User: The target is a nuclear transport factor 2 family protein from Pseudomonadota, and the binder is a nanobody.

Target: MGEANASPRSPVHGPRPFKKRGMLMITTVERTRTADIQEIKQLNSKYNFAVDDADGAAWAACFTRNGVFNALIEGERPQGPAELEAFVKTCNDAFGKMHHLTTNEIITFDGDTARQKAYLQFFNIKDGKVEGSICVYYDWLEREDGAWKYSRRDVEFKVKFTELKQAS

Starting nanobody: QVQLVESGGALVQPGGSLRLSCAASGFTSNPIGYRWYRQAPGKEREWVAGMLPGIGRSSYEDSVKGRFTISRDDARNTVYLQMNSLKPEDTAVYYCNVDIMGDYWGQGTQVTVSS

A model of the two together, with the target as the first chain:
Amino acid sequence: MGEANASPRSPVHGPRPFKKRGMLMITTVERTRTADIQEIKQLNSKYNFAVDDADGAAWAACFTRNGVFNALIEGERPQGPAELEAFVKTCNDAFGKMHHLTTNEIITFDGDTARQKAYLQFFNIKDGKVEGSICVYYDWLEREDGAWKYSRRDVEFKVKFTELKQAS
Amino acid sequence: QVQLVESGGALVQPGGSLRLSCAASGFTSNPIGYRWYRQAPGKEREWVAGMLPGIGRSSYEDSVKGRFTISRDDARNTVYLQMNSLKPEDTAVYYCNVDIMGDYWGQGTQVTVSS
Repeated sequence: MGEANASPRSPVHGPRPFKKRGMLMITTVERTRTADIQEIKQLNSKYNFAVDDADGAAWAACFTRNGVFNALIEGERPQGPAELEAFVKTCNDAFGKMHHLTTNEIITFDGDTARQKAYLQFFNIKDGKVEGSICVYYDWLEREDGAWKYSRRDVEFKVKFTELKQAS
Repeated sequence: QVQLVESGGALVQPGGSLRLSCAASGFTSNPIGYRWYRQAPGKEREWVAGMLPGIGRSSYEDSVKGRFTISRDDARNTVYLQMNSLKPEDTAVYYCNVDIMGDYWGQGTQVTVSS
């Protein structure tokens, strides 16, 4: 029992080598987290095109079965596939054509879960007018059915733009 | 410019009822969420009720649950707060808040509950 606690150390938040100059083990673990990071970046892109294309089913599929979209607004938050899918229609009706651009990703891991912080540049075009926001995403991610998905996405609004003109 | 105008605040006796209204105008994009907040003298502003029109759910702060009802007139971009069984503790300035990729706030309407 006590000697099990003296067993090989586990990584804290990332790959740790078992041996000094164990190049294969270090490379393998780092490559695995590199693949996870790339998958999460692909998830961010799929999310953005899904909502921008008003594809509520594809957008909801970016979340876990009990996933929550939280705009840092107290009260009701869409949760689960049916509510998330319906929320995309509400957004499309409200904002018209949308464009989500995610950048500056910082992704950290804790076992089978991850956290992400990223910027969102958001723009919408409705009735010939362009509006937008700079926001920050705070994400909780986990693997579900072999894929990384959001279990929770919080949005913090930083800057709003109004009165932009669409070029003729 | 987006404008939010609250109305319906009044002086009422305990046990009475009021209906607050919030009319939203001047926006290009429509709100995707509606909320009521209140601020009592000497206290921080607190959330009271909220709704997402697209999914049909409403939620309430515990102390008002069962007494207050948030609703929306889909045709008028107006949100309401029906307040029943009012108590002196409900005395506050009530603020409308709408979500259009970020928050917009009204000026507030005073509700006073006193005997």

How does it sit?

Model: All structures here, and all verdicts on binding, come from computation rather than measurement. Numbering is sequential along each chain, not by an antibody scheme.

The nanobody's CDR1 lies against a target helix bearing Phe87, Thr90, Ala94 and Phe95. CDR2 meets the target's Glu76 loop and Glu83, while CDR3 reaches its Phe95 and strands around Phe122 and Lys160.

User: What does a mutant with Met101 to Trp and Gly102 to Asp do?

Model: In CDR3, Met101 packs against target Phe95, Phe122 and Phe157 and hydrogen-bonds to Ser133 through its backbone, while Gly102 grazes Phe157 and Lys160. The mutant underperforms badly in silico, with no reliable pose. Tryptophan may be too bulky for a space that suits flexible methionine.

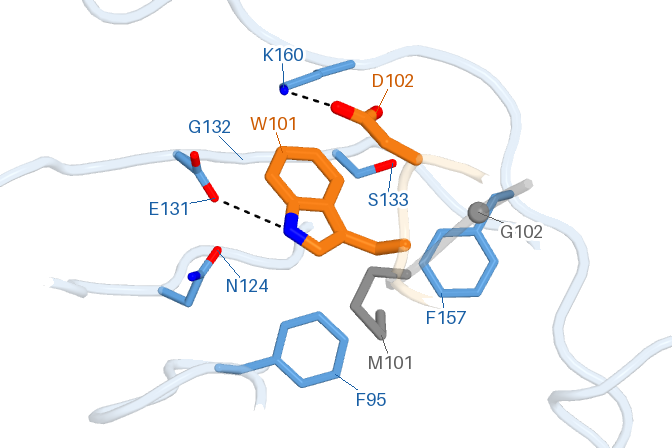
Met101 to Trp and Gly102 to Asp near target Phe95, Phe157 and Lys160, with old side chains gray, new ones orange and target residues blue. Only one of the repeated predictions is pictured each time, with dashes for its possible hydrogen bonds; the discussion ignores those that don't recur across predictions.

User: And Gly33 to Ala?

Model: This CDR1 glycine has no steady target contact. The edit is predicted to diminish binding, and the pose becomes uncertain. The contacts do not explain why.

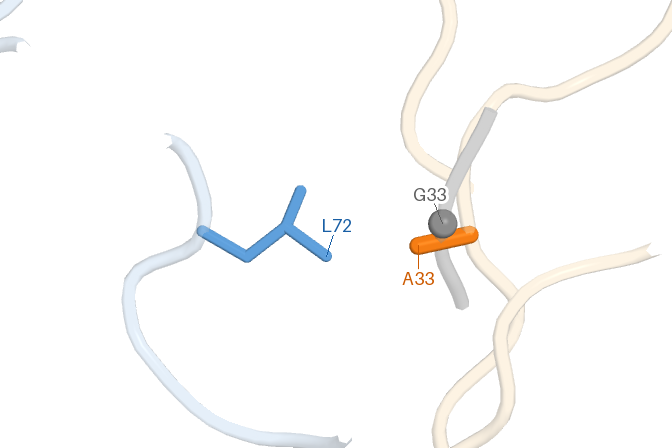
Gly33 to Ala near target Leu72.

User: What about Asn30 to Phe with Arg57 to Asn?

Model: Asn30 in CDR1 makes a backbone hydrogen bond with target Ala94. Arg57 in CDR2 forms salt bridges with target Glu76 and Glu83 and bonds to Arg77's backbone. The modelled interface deteriorates sharply, leaving no dependable pose. Asparagine lacks arginine's reach and charge, though the phenylalanine could also contribute.

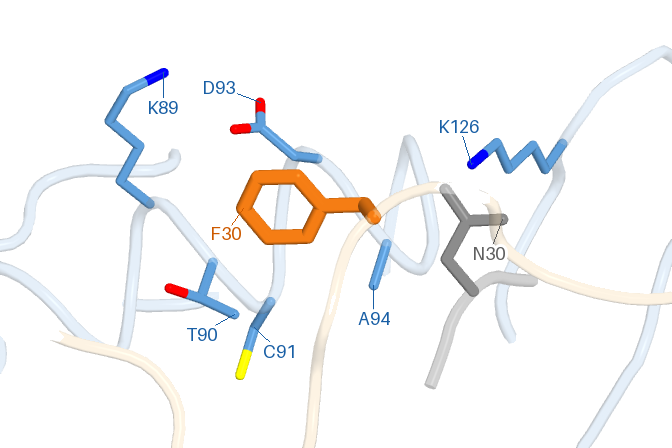
Asn30 to Phe, laid onto the earlier design's pose, near target Asp93 and Ala94.

User: Ile32 to Met?

Model: Ile32 in CDR1 nestles among target Phe87, Thr90, Cys91 and Phe95. The edit is predicted to destabilize the complex severely, and no clear pose emerges. Both residues are hydrophobic, so this patch probably favors isoleucine's compact, branched shape.

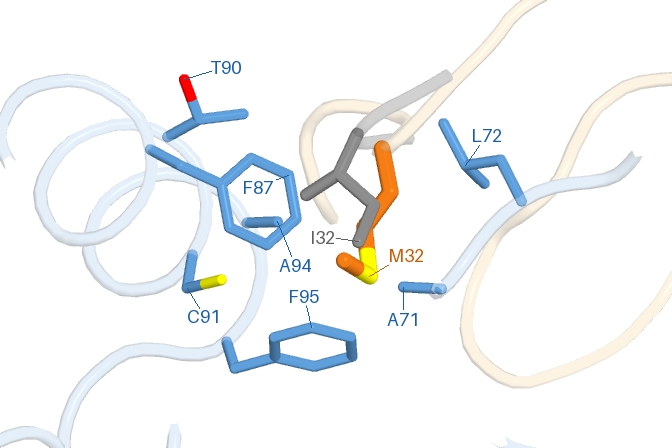
Ile32 to Met among target Phe87, Thr90 and Phe95.

User: How about Asn30 to Pro with Pro53 to Val?

Model: Asn30 rests on target Ala94, and Pro53 in CDR2 has no lasting contact. This mutant is predicted to bind more tightly and becomes the working design.

Pro30 packs against target Asp93, while Val53 packs against Thr90 and hydrogen-bonds to it through its backbone. The nanobody's Ser29 trades contacts with target Phe95 and Asn124 for a bond to Ala94, and its Leu52 gains Phe87. Replacing Pro53 frees a backbone NH, and Pro30 may stiffen CDR1, but neither edit is tested alone.

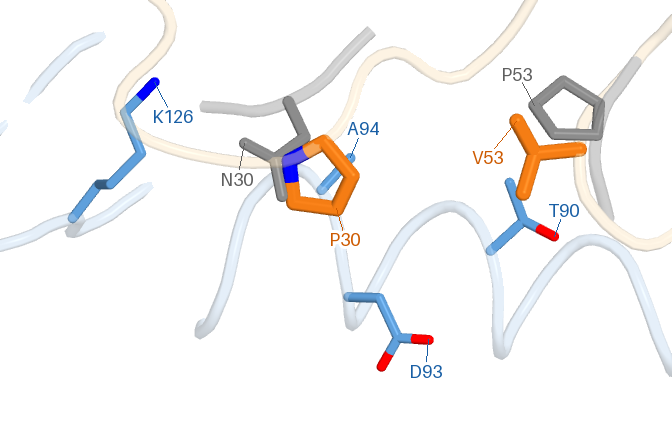
Asn30 to Pro and Pro53 to Val beside target Thr90, Asp93 and Ala94.

User: What if Thr28 to Glu, Ser29 to Phe, Arg57 to Lys and Ser59 to His come together?

Model: Thr28 skims target Lys126 and Asp127, Ser29 bonds to Ala94, Arg57 pairs with Glu76 and Glu83, and Ser59 touches Gly75 and bonds to Glu76. Binding is predicted to diminish greatly, with no trustworthy pose. Two small serines become bulky, and lysine cannot reproduce arginine's spread of hydrogen bonds. Any of these could matter.

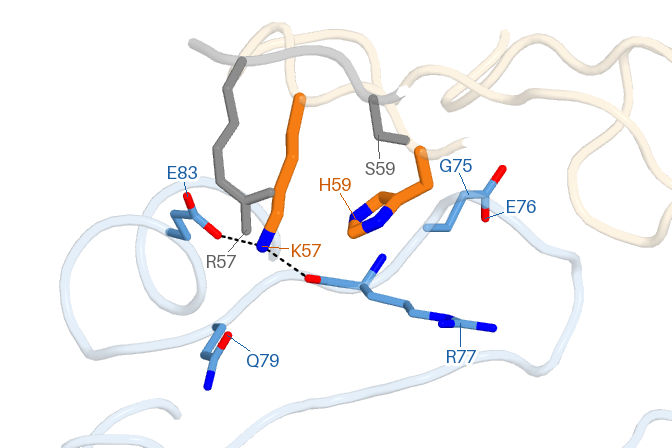
Arg57 to Lys and Ser59 to His near target Gly75, Glu76 and Glu83.

User: Asp99 to Leu with Gly102 to Asp?

Model: In the working design, Asp99 in CDR3 has no steady contact and Gly102 only brushes target Lys160. The mutant performs about the same in silico and is not kept. Leu99 packs against target Ile73 and Asp102 forms a salt bridge with Lys160, so plausible new contacts need not bring a gain.

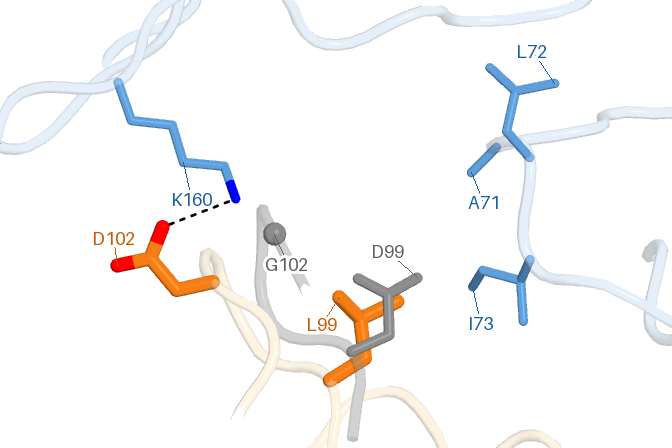
Asp99 to Leu and Gly102 to Asp near target Ile73 and Lys160.

User: And Gly102 to Asp alone?

Model: From the same light contact with target Lys160, predicted binding is essentially unchanged, and the working design stays. The aspartate scarcely reaches the lysine. Its harmlessness here points to Trp101 as the likelier problem in the first mutant.

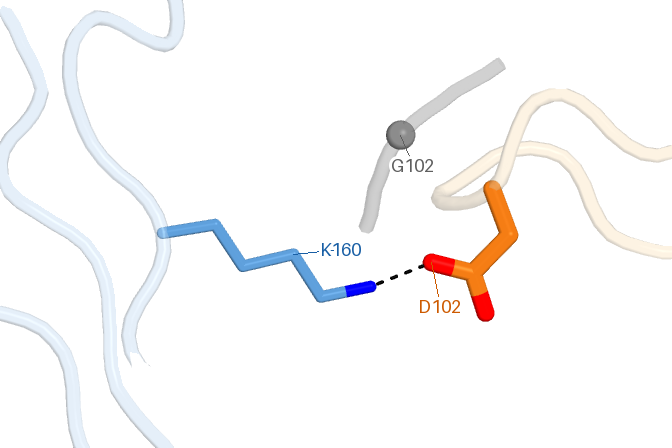
Gly102 to Asp beside target Lys160.

User: What about Gly56 to Pro, Ser59 to Asn, Asp99 to Leu and Gly102 to Asp?

Model: Gly56 in CDR2 and Asp99 lack steady contacts, Ser59 lies against target Gly75 and Glu76, and Gly102 grazes Lys160. The modelled interface improves, and all four edits enter the working design.

Asn59 hydrogen-bonds to target Gly75's backbone, Leu99 packs against Leu72, and Asp102 pairs with Lys160. Pro56 makes no steady contact but may brace its loop. Since the CDR3 pair was neutral earlier, the CDR2 edits probably contribute, alone or together with it.

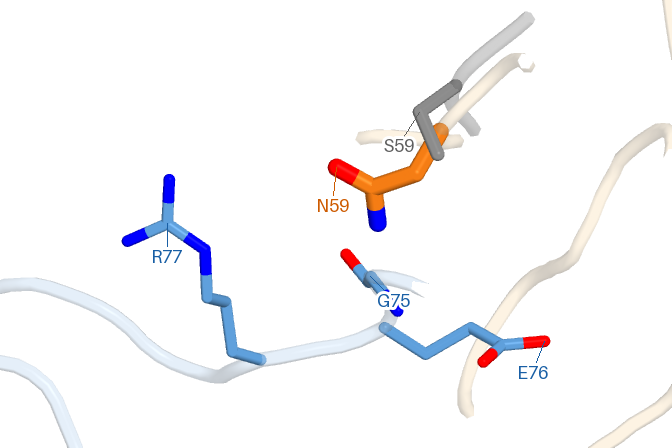
Ser59 to Asn beside target Gly75, Glu76 and Arg77.

User: Tyr34 to Ile?

Model: Tyr34 in CDR1 has only a glancing contact with target Glu76. Predicted binding holds steady, and the edit is left out. Isoleucine is equally marginal, suggesting this side chain does little at the interface.

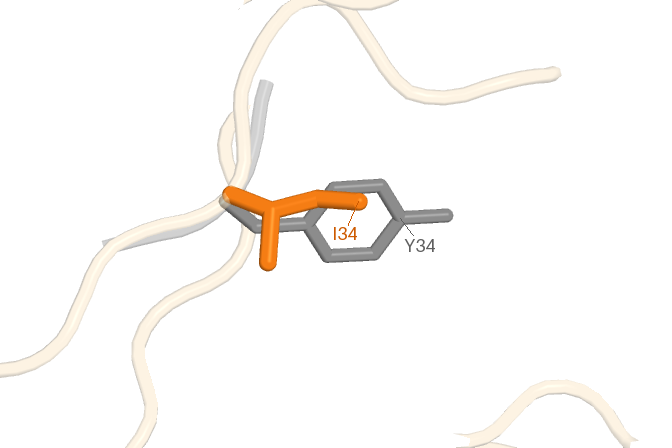
Tyr34 to Ile, with no target residue close enough to draw.

User: Arg57 to His?

Model: Arg57 now bonds to target Arg77's backbone and pairs with Glu83. The mutant is predicted to bind far more weakly, without a credible pose. Histidine is shorter and mostly uncharged, so it probably makes neither link. This single edit shows that the arginine matters in its own right.

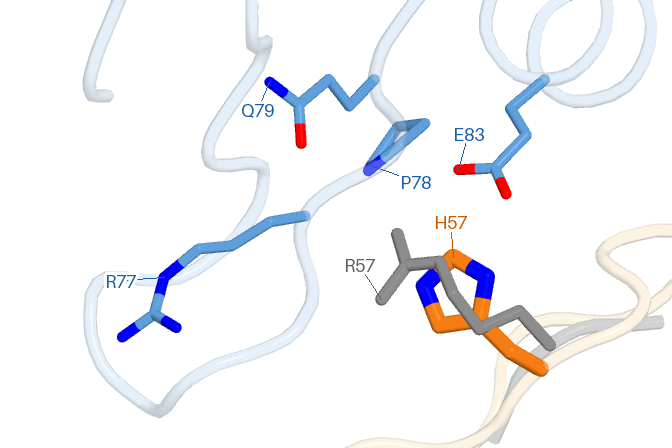
Arg57 to His near target Arg77 and Glu83.

User: What does Gly33 to Ala do in the current working design?

Model: Gly33 still has no steady target contact. This time the mutant outperforms in silico, and Ala33 is carried forward.

The alanine gains no contact, and the nanobody even loses Asn59's bond to target Gly75, Ile55's packing on Pro78 and Met101's on Phe122. The contacts do not explain the gain. Alanine may restrain CDR1 in a shape that suits only the remodelled loops.

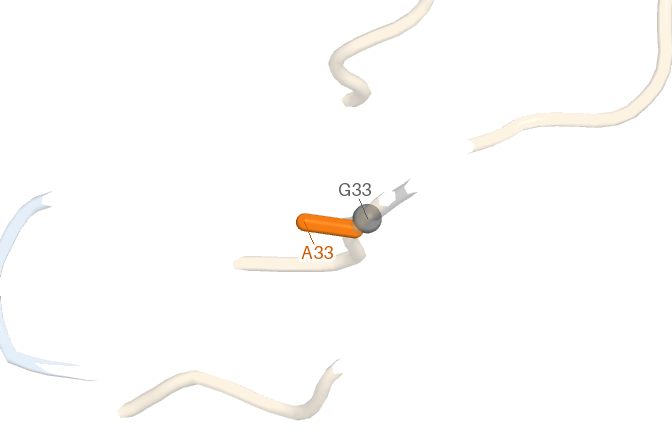
Gly33 to Ala, with no target residue near enough to show.

User: Arg35 to Glu with Leu52 to Ala?

Model: Arg35 in CDR1 pairs with target Glu76 and bonds to Leu72's backbone. Leu52 in CDR2 packs against target Glu76, Pro78 and Phe87. The edits are predicted to destabilize the complex greatly, and the pose is unresolved. Charge repulsion and lost hydrophobic packing are both plausible causes.

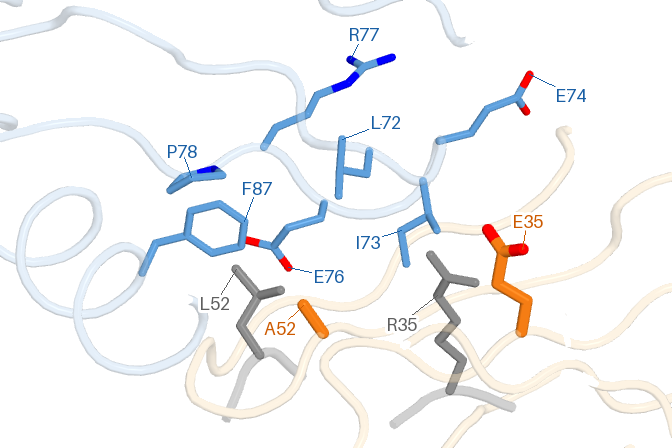
Leu52 to Ala and Arg35 to Glu near target Glu76, Pro78 and Phe87.

User: And Ile32 to Tyr, Gly50 to Ser, Arg57 to Pro and Leu99 to Ile?

Model: Ile32 sits among target Phe87, Thr90, Ala94 and Phe95, Gly50 skims Glu76, Arg57 holds Arg77 and Glu83, and Leu99 touches Leu72. The mutant underperforms by a wide margin in silico and cannot be placed with confidence. Positions 32 and 57 each proved sensitive alone, making them the likeliest causes.

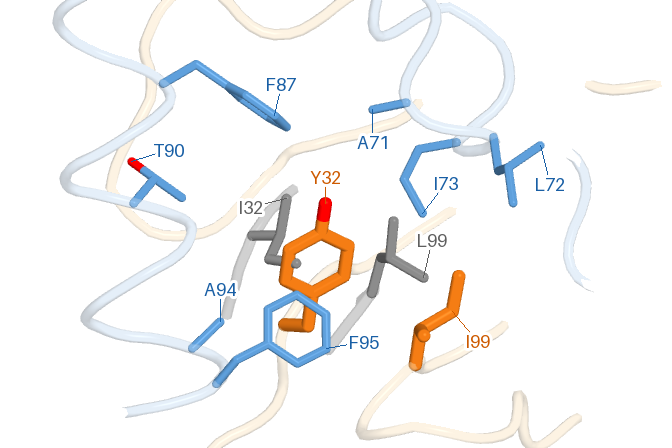
Ile32 to Tyr and Leu99 to Ile near target Leu72, Phe87 and Phe95.

User: Arg35 to Asp?

Model: Arg35 links to target Glu76 and Leu72's backbone. The modelled interface deteriorates sharply. Asp35 puts a negative charge beside target Glu76, and the nanobody's framework Trp47 loses its hold on that glutamate, bonding to Glu74's backbone instead. Repulsion replacing a salt bridge is the likely reason, which also fits the Glu35 mutant.

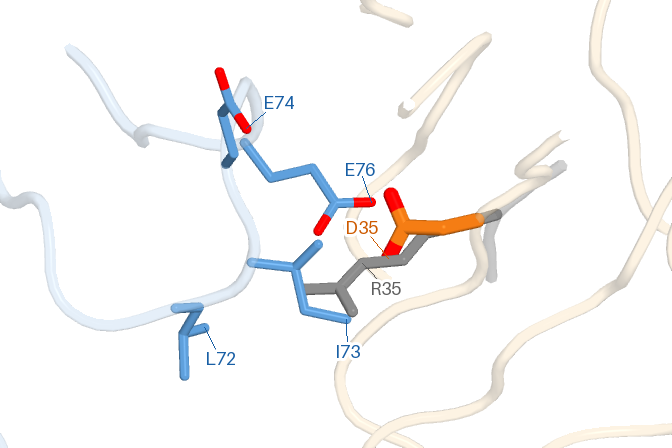
Arg35 to Asp near target Leu72, Glu74 and Glu76.

User: Which design is best overall, and what does this target want?

Model: The best carries Pro30, Ala33, Val53, Pro56, Asn59, Leu99 and Asp102. It far outperforms the start in silico, with a confidently modelled interface.

Final nanobody: QVQLVESGGALVQPGGSLRLSCAASGFTSPPIAYRWYRQAPGKEREWVAGMLVGIPRSNYEDSVKGRFTISRDDARNTVYLQMNSLKPEDTAVYYCNVLIMDDYWGQGTQVTVSS

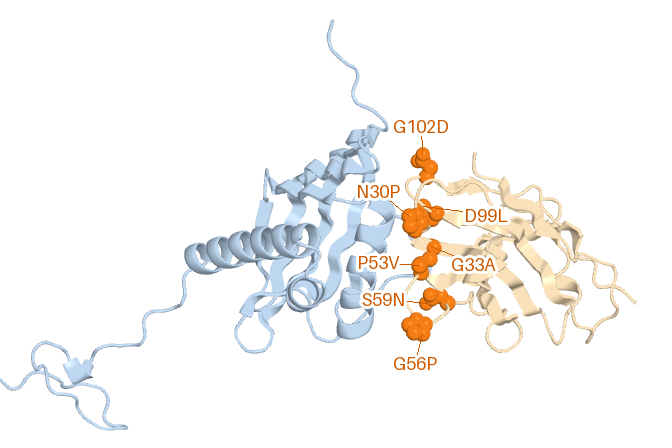
The final complex, with the target pale blue, the nanobody pale orange and changed side chains as orange spheres.

The predictions favor arginines at nanobody positions 35 and 57, pairing with target Glu76 and Glu83 while bonding to nearby backbone. They favor compact, branched Ile32 against target Phe87 and Phe95, with Leu52 and Met101 retained as hydrophobic support. Framework Tyr37 and Trp47 add hydrogen bonds to target Glu74 and Glu76.

Around these anchors, the favored nanobody combinations are Pro30 with Val53 along the target helix, and Pro56 with Asn59, Leu99 and Asp102. Ala33 helps only in the remodelled design. The predictions argue against negative charge at 35, replacing Arg57, longer or aromatic side chains at 32, and probably tryptophan at 101.